User: An aspartate on one helix of rubrerythrin takes hydrogen bonds from three residues of a 94-residue minibinder. I want to understand the interface around it.

The target is: MVTFFSANEVVELAMRIEQKGQAFYLLAADEAKDPAAKEFFDFFAEEESKHELFFRGMRDRLGNIEIPPGSDYEEYTQYVMALVDSHDVFNFDYTAAFKEEDFTFEDAVRAAMRFEKDTILLFTELKRMVPETEQKFVEECIDEERGHLRLLAQKLRD

The starting binder is: KFFDAEDLDAAYRVLRRLKSKKSKRKFARNYLKVLFDPFADADERASAAEILEALAADPDGVDELADALEEVDSSDRAALREIVRRFLRRHRRR

Folding the sequences together gives this model.
Amino acid sequence: MVTFFSANEVVELAMRIEQKGQAFYLLAADEAKDPAAKEFFDFFAEEESKHELFFRGMRDRLGNIEIPPGSDYEEYTQYVMALVDSHDVFNFDYTAAFKEEDFTFEDAVRAAMRFEKDTILLFTELKRMVPETEQKFVEECIDEERGHLRLLAQKLRD
Amino acid sequence: KFFDAEDLDAAYRVLRRLKSKKSKRKFARNYLKVLFDPFADADERASAAEILEALAADPDGVDELADALEEVDSSDRAALREIVRRFLRRHRRR
Repeated sequence: MVTFFSANEVVELAMRIEQKGQAFYLLAADEAKDPAAKEFFDFFAEEESKHELFFRGMRDRLGNIEIPPGSDYEEYTQYVMALVDSHDVFNFDYTAAFKEEDFTFEDAVRAAMRFEKDTILLFTELKRMVPETEQKFVEECIDEERGHLRLLAQKLRD
Repeated sequence: KFFDAEDLDAAYRVLRRLKSKKSKRKFARNYLKVLFDPFADADERASAAEILEALAADPDGVDELADALEEVDSSDRAALREIVRRFLRRHRRR
């Protein structure tokens, strides 16, 4: 059985991940009691919104053109699908988690770090699935997500 | 397809938990983008409209939708403002 992704499907997947990431960060900001923590999470919510808009622009440039994957990439496609299926944003019920009295700021930061790590890993592969002219833009987004992971890890040491 | 029934339920759960006007406005902005997306299909637009309707059922949410509209690119402003005005008039309730 041949599984394939078109460039449009890849970009729309990225848009959905960023949209869900923004929702997580907005909720984290609203649930935080400390103003500094609210500002911290709100910053990431705005970053995710910018990334979603960025991928929406990319999809608009690509239009409805489908670019089927080559047959030589079947095993690779299965790997990419595994990254998607295991991405924490699709598997972690953070709205339920934020209801729990013992879900701390540290818990929220660690959840954010899982989101950023999974996103970096997936987007590294998605970069290879968009036209070459778009790949530098995906790499810029990945670099920003790497910066987010660093800031989140630093917050845990503070 | 990324705006199926499960995504709508998840979005609604987030909306019901959001407390601040700022966060509700930012959340609404994401779904306004879908309403004006020439590549979105009818089901995606209906899902976005349903989320925005749920926000507009709250008096504070109506104000946040109006504020989110002010952030729309001025090049598309007149057509988009009229669509959103009709939407808000249809879905304002007391």

Reply: That is target Asp30, which meets binder Lys19, Ser20 and Ser23 where the binder's first helix loops into its second. All structures and outcomes here are computed, and none has been confirmed by experiment. Each design is compared with the reference, meaning the best binder up to that point.

User: What does the binder swap Val14→Trp do?

Reply: Val14, in the first helix, rests against target Ala23. The swap is expected to hurt, so the starting design remains the reference. The tryptophan version has no reliable predicted placement on the target, perhaps because its double ring needs more room than valine occupies.

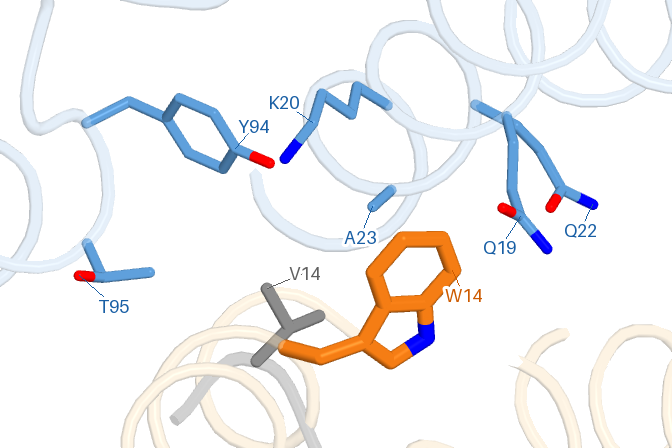
Val14→Trp laid onto the reference pose near target Ala23 and Tyr94, with the old side chain gray, the new one orange and target residues blue. Dashes in these pictures mark polar contacts in a single prediction; the text follows the consensus of the predictions, so the two can differ.

User: And Asn30→His, in the second helix?

Reply: Binder Asn30 hydrogen-bonds to target Gln22. Predicted affinity is lower with histidine, and asparagine stays. No convincing complex emerges. Histidine can also form hydrogen bonds, but its larger, rigid ring may fit poorly here.

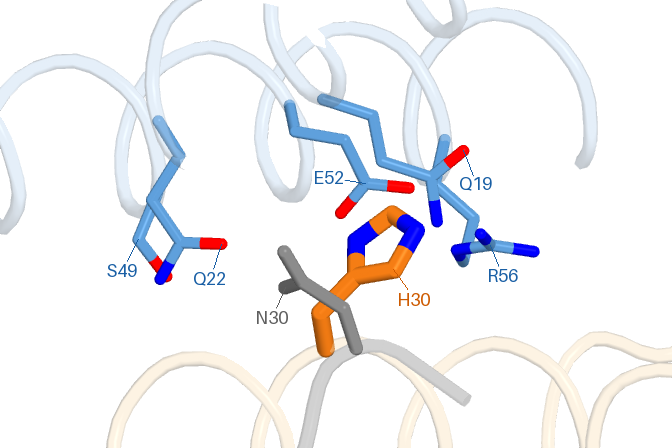
Asn30→His overlaid on the reference pose, beside target Gln19 and Gln22.

User: How does Phe36→Asp fare?

Reply: Phe36 ends the second helix and has no consistent target contact. This swap is expected to help, and the design becomes the reference. Aspartate has no steady partner either, though binder Val14 now touches target Tyr94. The effect seems indirect, and the contacts do not clearly explain it.

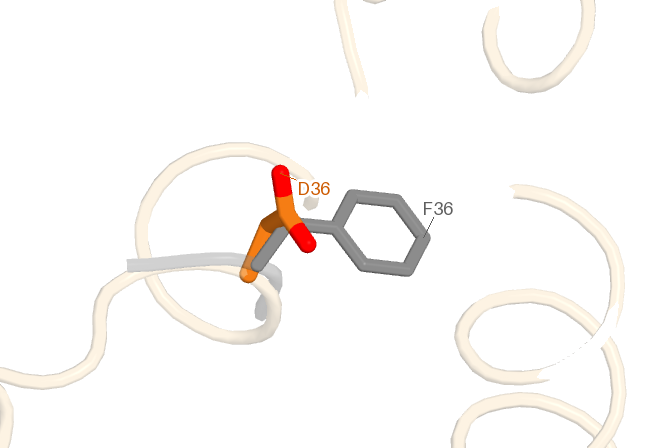
Phe36→Asp, with no target residue near enough to draw.

User: What about Lys19→Tyr?

Reply: Lys19, in the loop between the two helices, hydrogen-bonds through its backbone to target Asp30. Tyrosine gives far lower predicted affinity and is dropped. The binding arrangement becomes uncertain. Although tyrosine has the same backbone atoms, its ring may alter the loop shape that presents them.

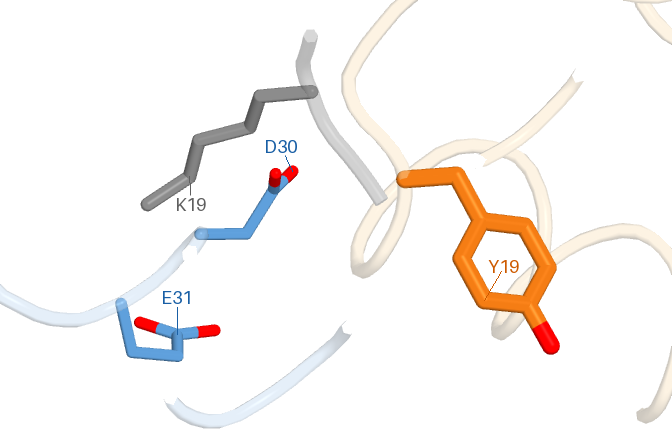
Lys19→Tyr superimposed on the reference pose, near target Asp30 and Glu31.

User: What happens with Asn30→Ile?

Reply: In the current reference, binder Asn30 lies against target Gln19 and hydrogen-bonds to Gln22. Predicted affinity is higher with isoleucine, which joins Asp36 in the new reference. It nestles against both glutamines. Their side chains have nonpolar stems, so packing there plausibly outweighs the lost hydrogen bond.

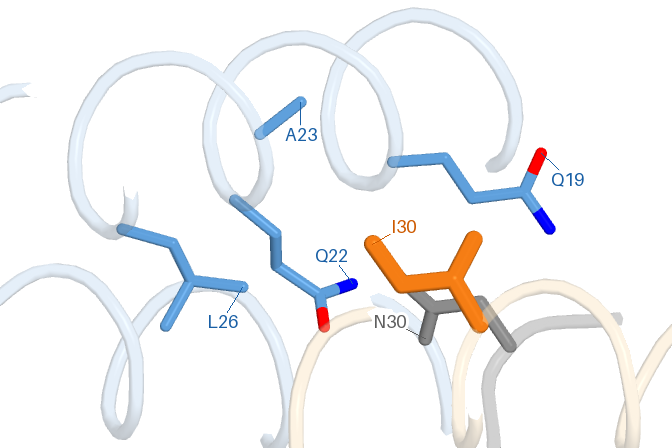
Asn30→Ile among target Gln19, Gln22, Ala23 and Leu26.

User: And Ile30→His from there?

Reply: Ile30 contacts those same target glutamines, Gln19 and Gln22. Replacing it is expected to hurt badly, so it stays. Histidine again leaves the binder without a dependable placement. Since it trails both a polar and a nonpolar residue, its shape is a likely problem.

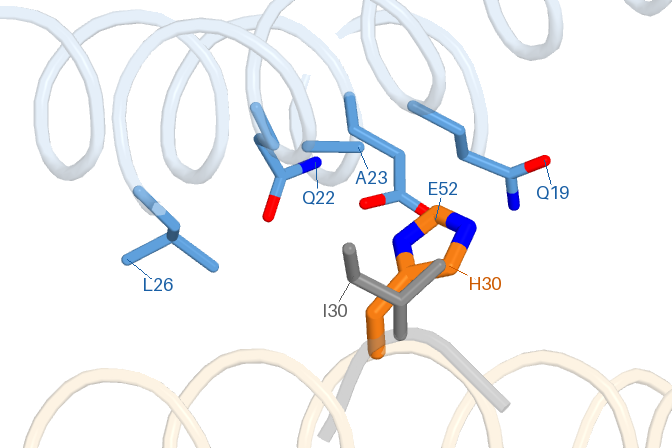
Ile30→His laid onto the reference pose, near target Gln19, Gln22 and Leu26.

User: What does Phe2→Trp do?

Reply: Phe2, in the binder's opening loop, touches target Glu12 and Arg16. Predicted affinity is about the same, and the reference keeps phenylalanine. Tryptophan lies against target Arg16 and Gln19, apparently trading one contact for another of similar value.

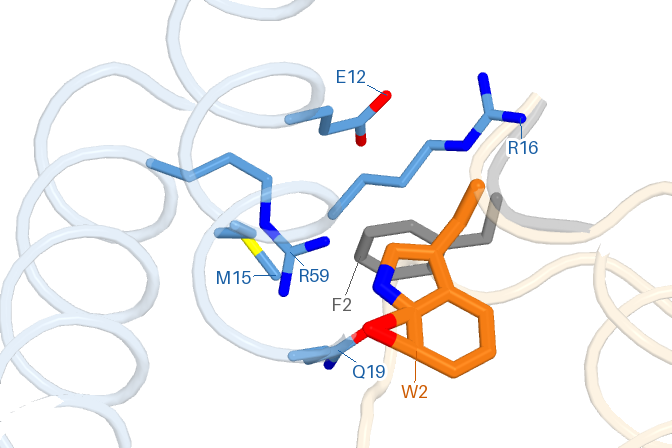
Phe2→Trp beside target Glu12, Arg16 and Gln19.

User: How about Leu18→Tyr?

Reply: Leu18 belongs to the connecting loop and sits against target Leu27 and Asp30. With tyrosine, predicted affinity is much lower, so leucine is retained. The modelled complex is too uncertain to show new contacts. The longer ring may crowd the target helix and displace the loop.

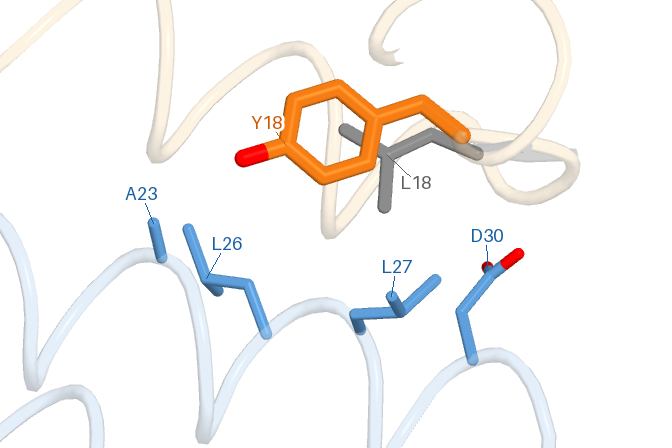
Leu18→Tyr overlaid on the reference pose, with target Leu26, Leu27 and Asp30.

User: What if a side chain is removed, as in Phe39→Gly?

Reply: Phe39, in the loop after the second helix, contacts target Arg59 and Gly63. The swap is expected to make little difference, and the reference stands. Glycine only grazes Arg59, while target Arg56 gains a backbone hydrogen bond from binder Lys33 and packing from binder Asp37. These may compensate, or the ring may contribute little anyway.

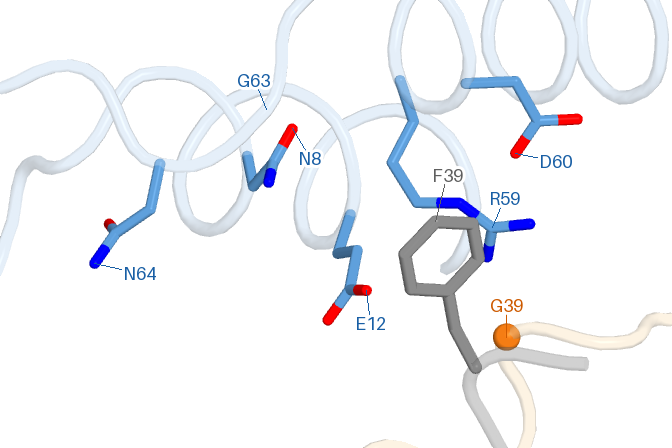
Phe39→Gly near target Arg59, Asp60 and Gly63.

User: And Lys26→Arg?

Reply: Binder Lys26, in the second helix, leans on target Leu26 and forms a salt bridge with Glu46. Predicted affinity is essentially unchanged, so lysine stays. Arginine keeps both contacts, packs against Glu46, and adds a salt bridge to target Asp42 and a hydrogen bond to its backbone. Binder Phe39 meanwhile loses touch with target Gly63. The extra polar contacts may add little because water competes for them.

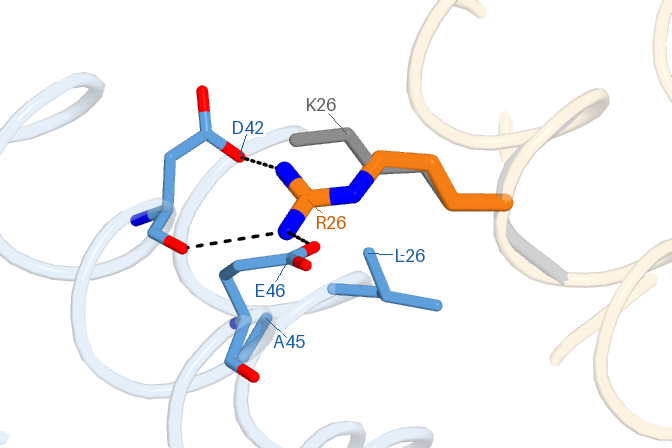
Lys26→Arg with target Leu26, Asp42 and Glu46.

User: What comes of Asp36→Asn?

Reply: Binder Asp36 has no steady partner on the target. The swap is expected to be roughly neutral, and aspartate carries forward. Asparagine finds no partner either. This suggests that the earlier gain owes more to replacing phenylalanine with a small polar residue than to negative charge.

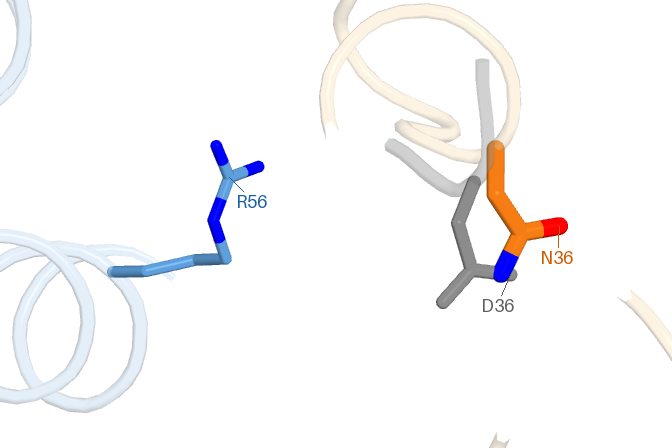
Asp36→Asn with target Arg56 nearby.

User: How does Arg17→Lys compare?

Reply: Arg17, in the first helix, forms a salt bridge with target Glu31 and rests on Lys99. Predicted affinity is far lower with lysine, leaving the reference as it is. No trustworthy bound arrangement appears. Positive charge alone seems insufficient, and arginine's reach and flat guanidinium group may be needed to meet both partners.

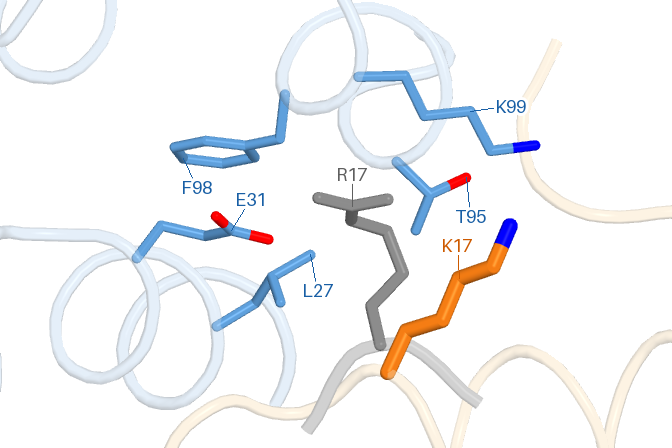
Arg17→Lys superimposed on the reference pose, near target Glu31, Phe98 and Lys99.

User: What about Val14→Phe?

Reply: Binder Val14 now sits against target Tyr94. Phenylalanine is expected to hurt severely, and valine remains. As with tryptophan, the binder's position cannot be predicted reliably. Together, the two aromatic swaps suggest a tight space.

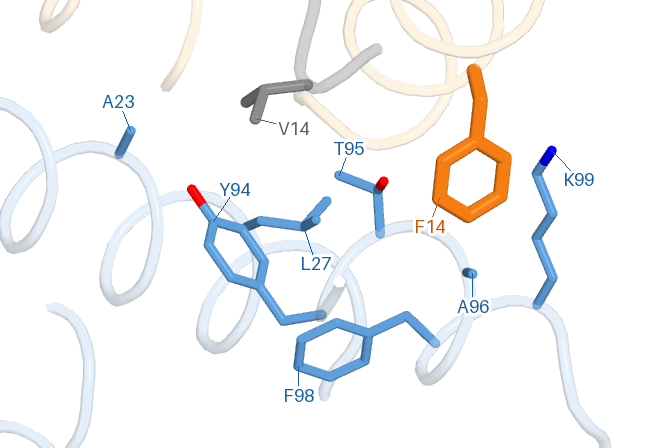
Val14→Phe laid onto the reference pose, among target Ala23, Leu27, Tyr94 and Phe98.

User: And Phe27→Tyr?

Reply: Binder Phe27, in the second helix, touches target Leu26. The added hydroxyl makes predicted affinity much lower, so the design is set aside. There is no credible complex to inspect, but burying a polar group without a hydrogen-bond partner could account for the cost.

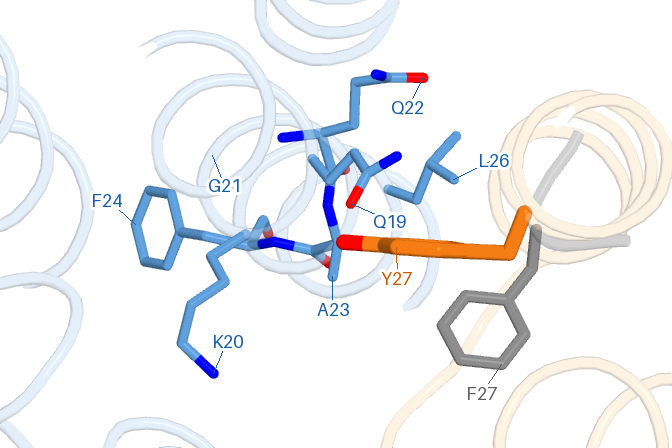
Phe27→Tyr overlaid on the reference pose, near target Gln19, Ala23 and Leu26.

User: What does Lys33→Arg do?

Reply: Lys33, in the second helix, hydrogen-bonds to target Ser49, forms a salt bridge with Glu52 and lies against Leu53. Arginine is expected to help, and this design becomes the reference. It keeps all three contacts. Elsewhere, binder Ser23, Phe27 and Phe39 lose their packing against target Asp30, Leu26 and Gly63, respectively. The contacts alone do not explain the gain, though arginine may span its two polar partners with better geometry.

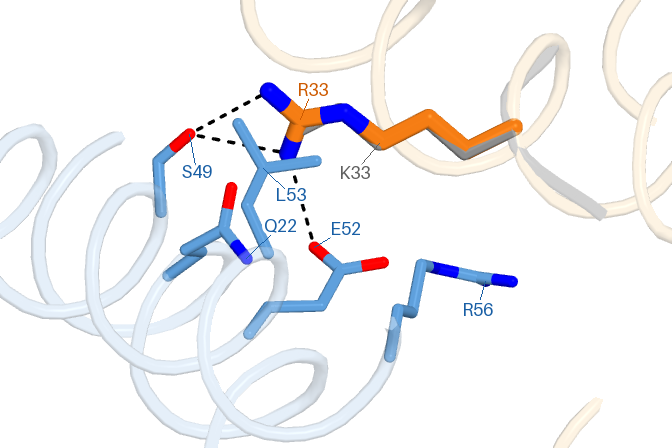
Lys33→Arg beside target Ser49, Glu52 and Leu53.

User: Which design ranks highest overall?

Reply: The one combining Phe36→Asp, Asn30→Ile and Lys33→Arg. Its predicted affinity is far higher than the starting design's, and its interface is modelled with confidence.

Its sequence is: KFFDAEDLDAAYRVLRRLKSKKSKRKFARIYLRVLDDPFADADERASAAEILEALAADPDGVDELADALEEVDSSDRAALREIVRRFLRRHRRR

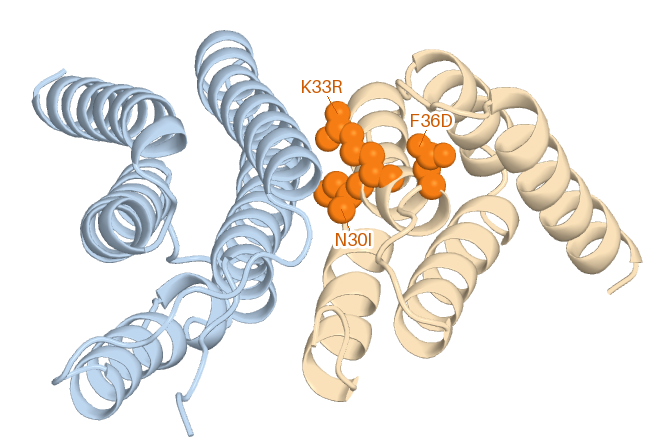
The whole final complex, with the target pale blue, the binder pale orange and the side chains that differ from the start as orange spheres.

User: So what does this target want from a binder?

Reply: The predictions favor a closely fitted center bordered by salt bridges. At the center, binder Val14 meets target Tyr94, binder Leu18 meets target Leu27, and binder Ile30 meets target Gln19 and Gln22. Branched aliphatic side chains suit all three places. Binder Lys19, Ser20 and Ser23 supply backbone and hydroxyl hydrogen bonds to target Asp30.

Around that center, the predictions prefer arginine to lysine at binder positions 17 and 33, facing target Glu31 and Glu52, while either serves at 26. Binder Lys22 and Arg29 also meet acidic residues, and binder Asp7 and Asp37 meet basic ones, although no swap tests them. Binder position 36 does better with a small polar residue than with phenylalanine, position 2 accepts phenylalanine or tryptophan, and position 39 can do without its ring.

The binder changes expected to hurt, and so to avoid, are large aromatics at 14, lysine at 17, histidine at 30, and tyrosine at 18, 19 or 27.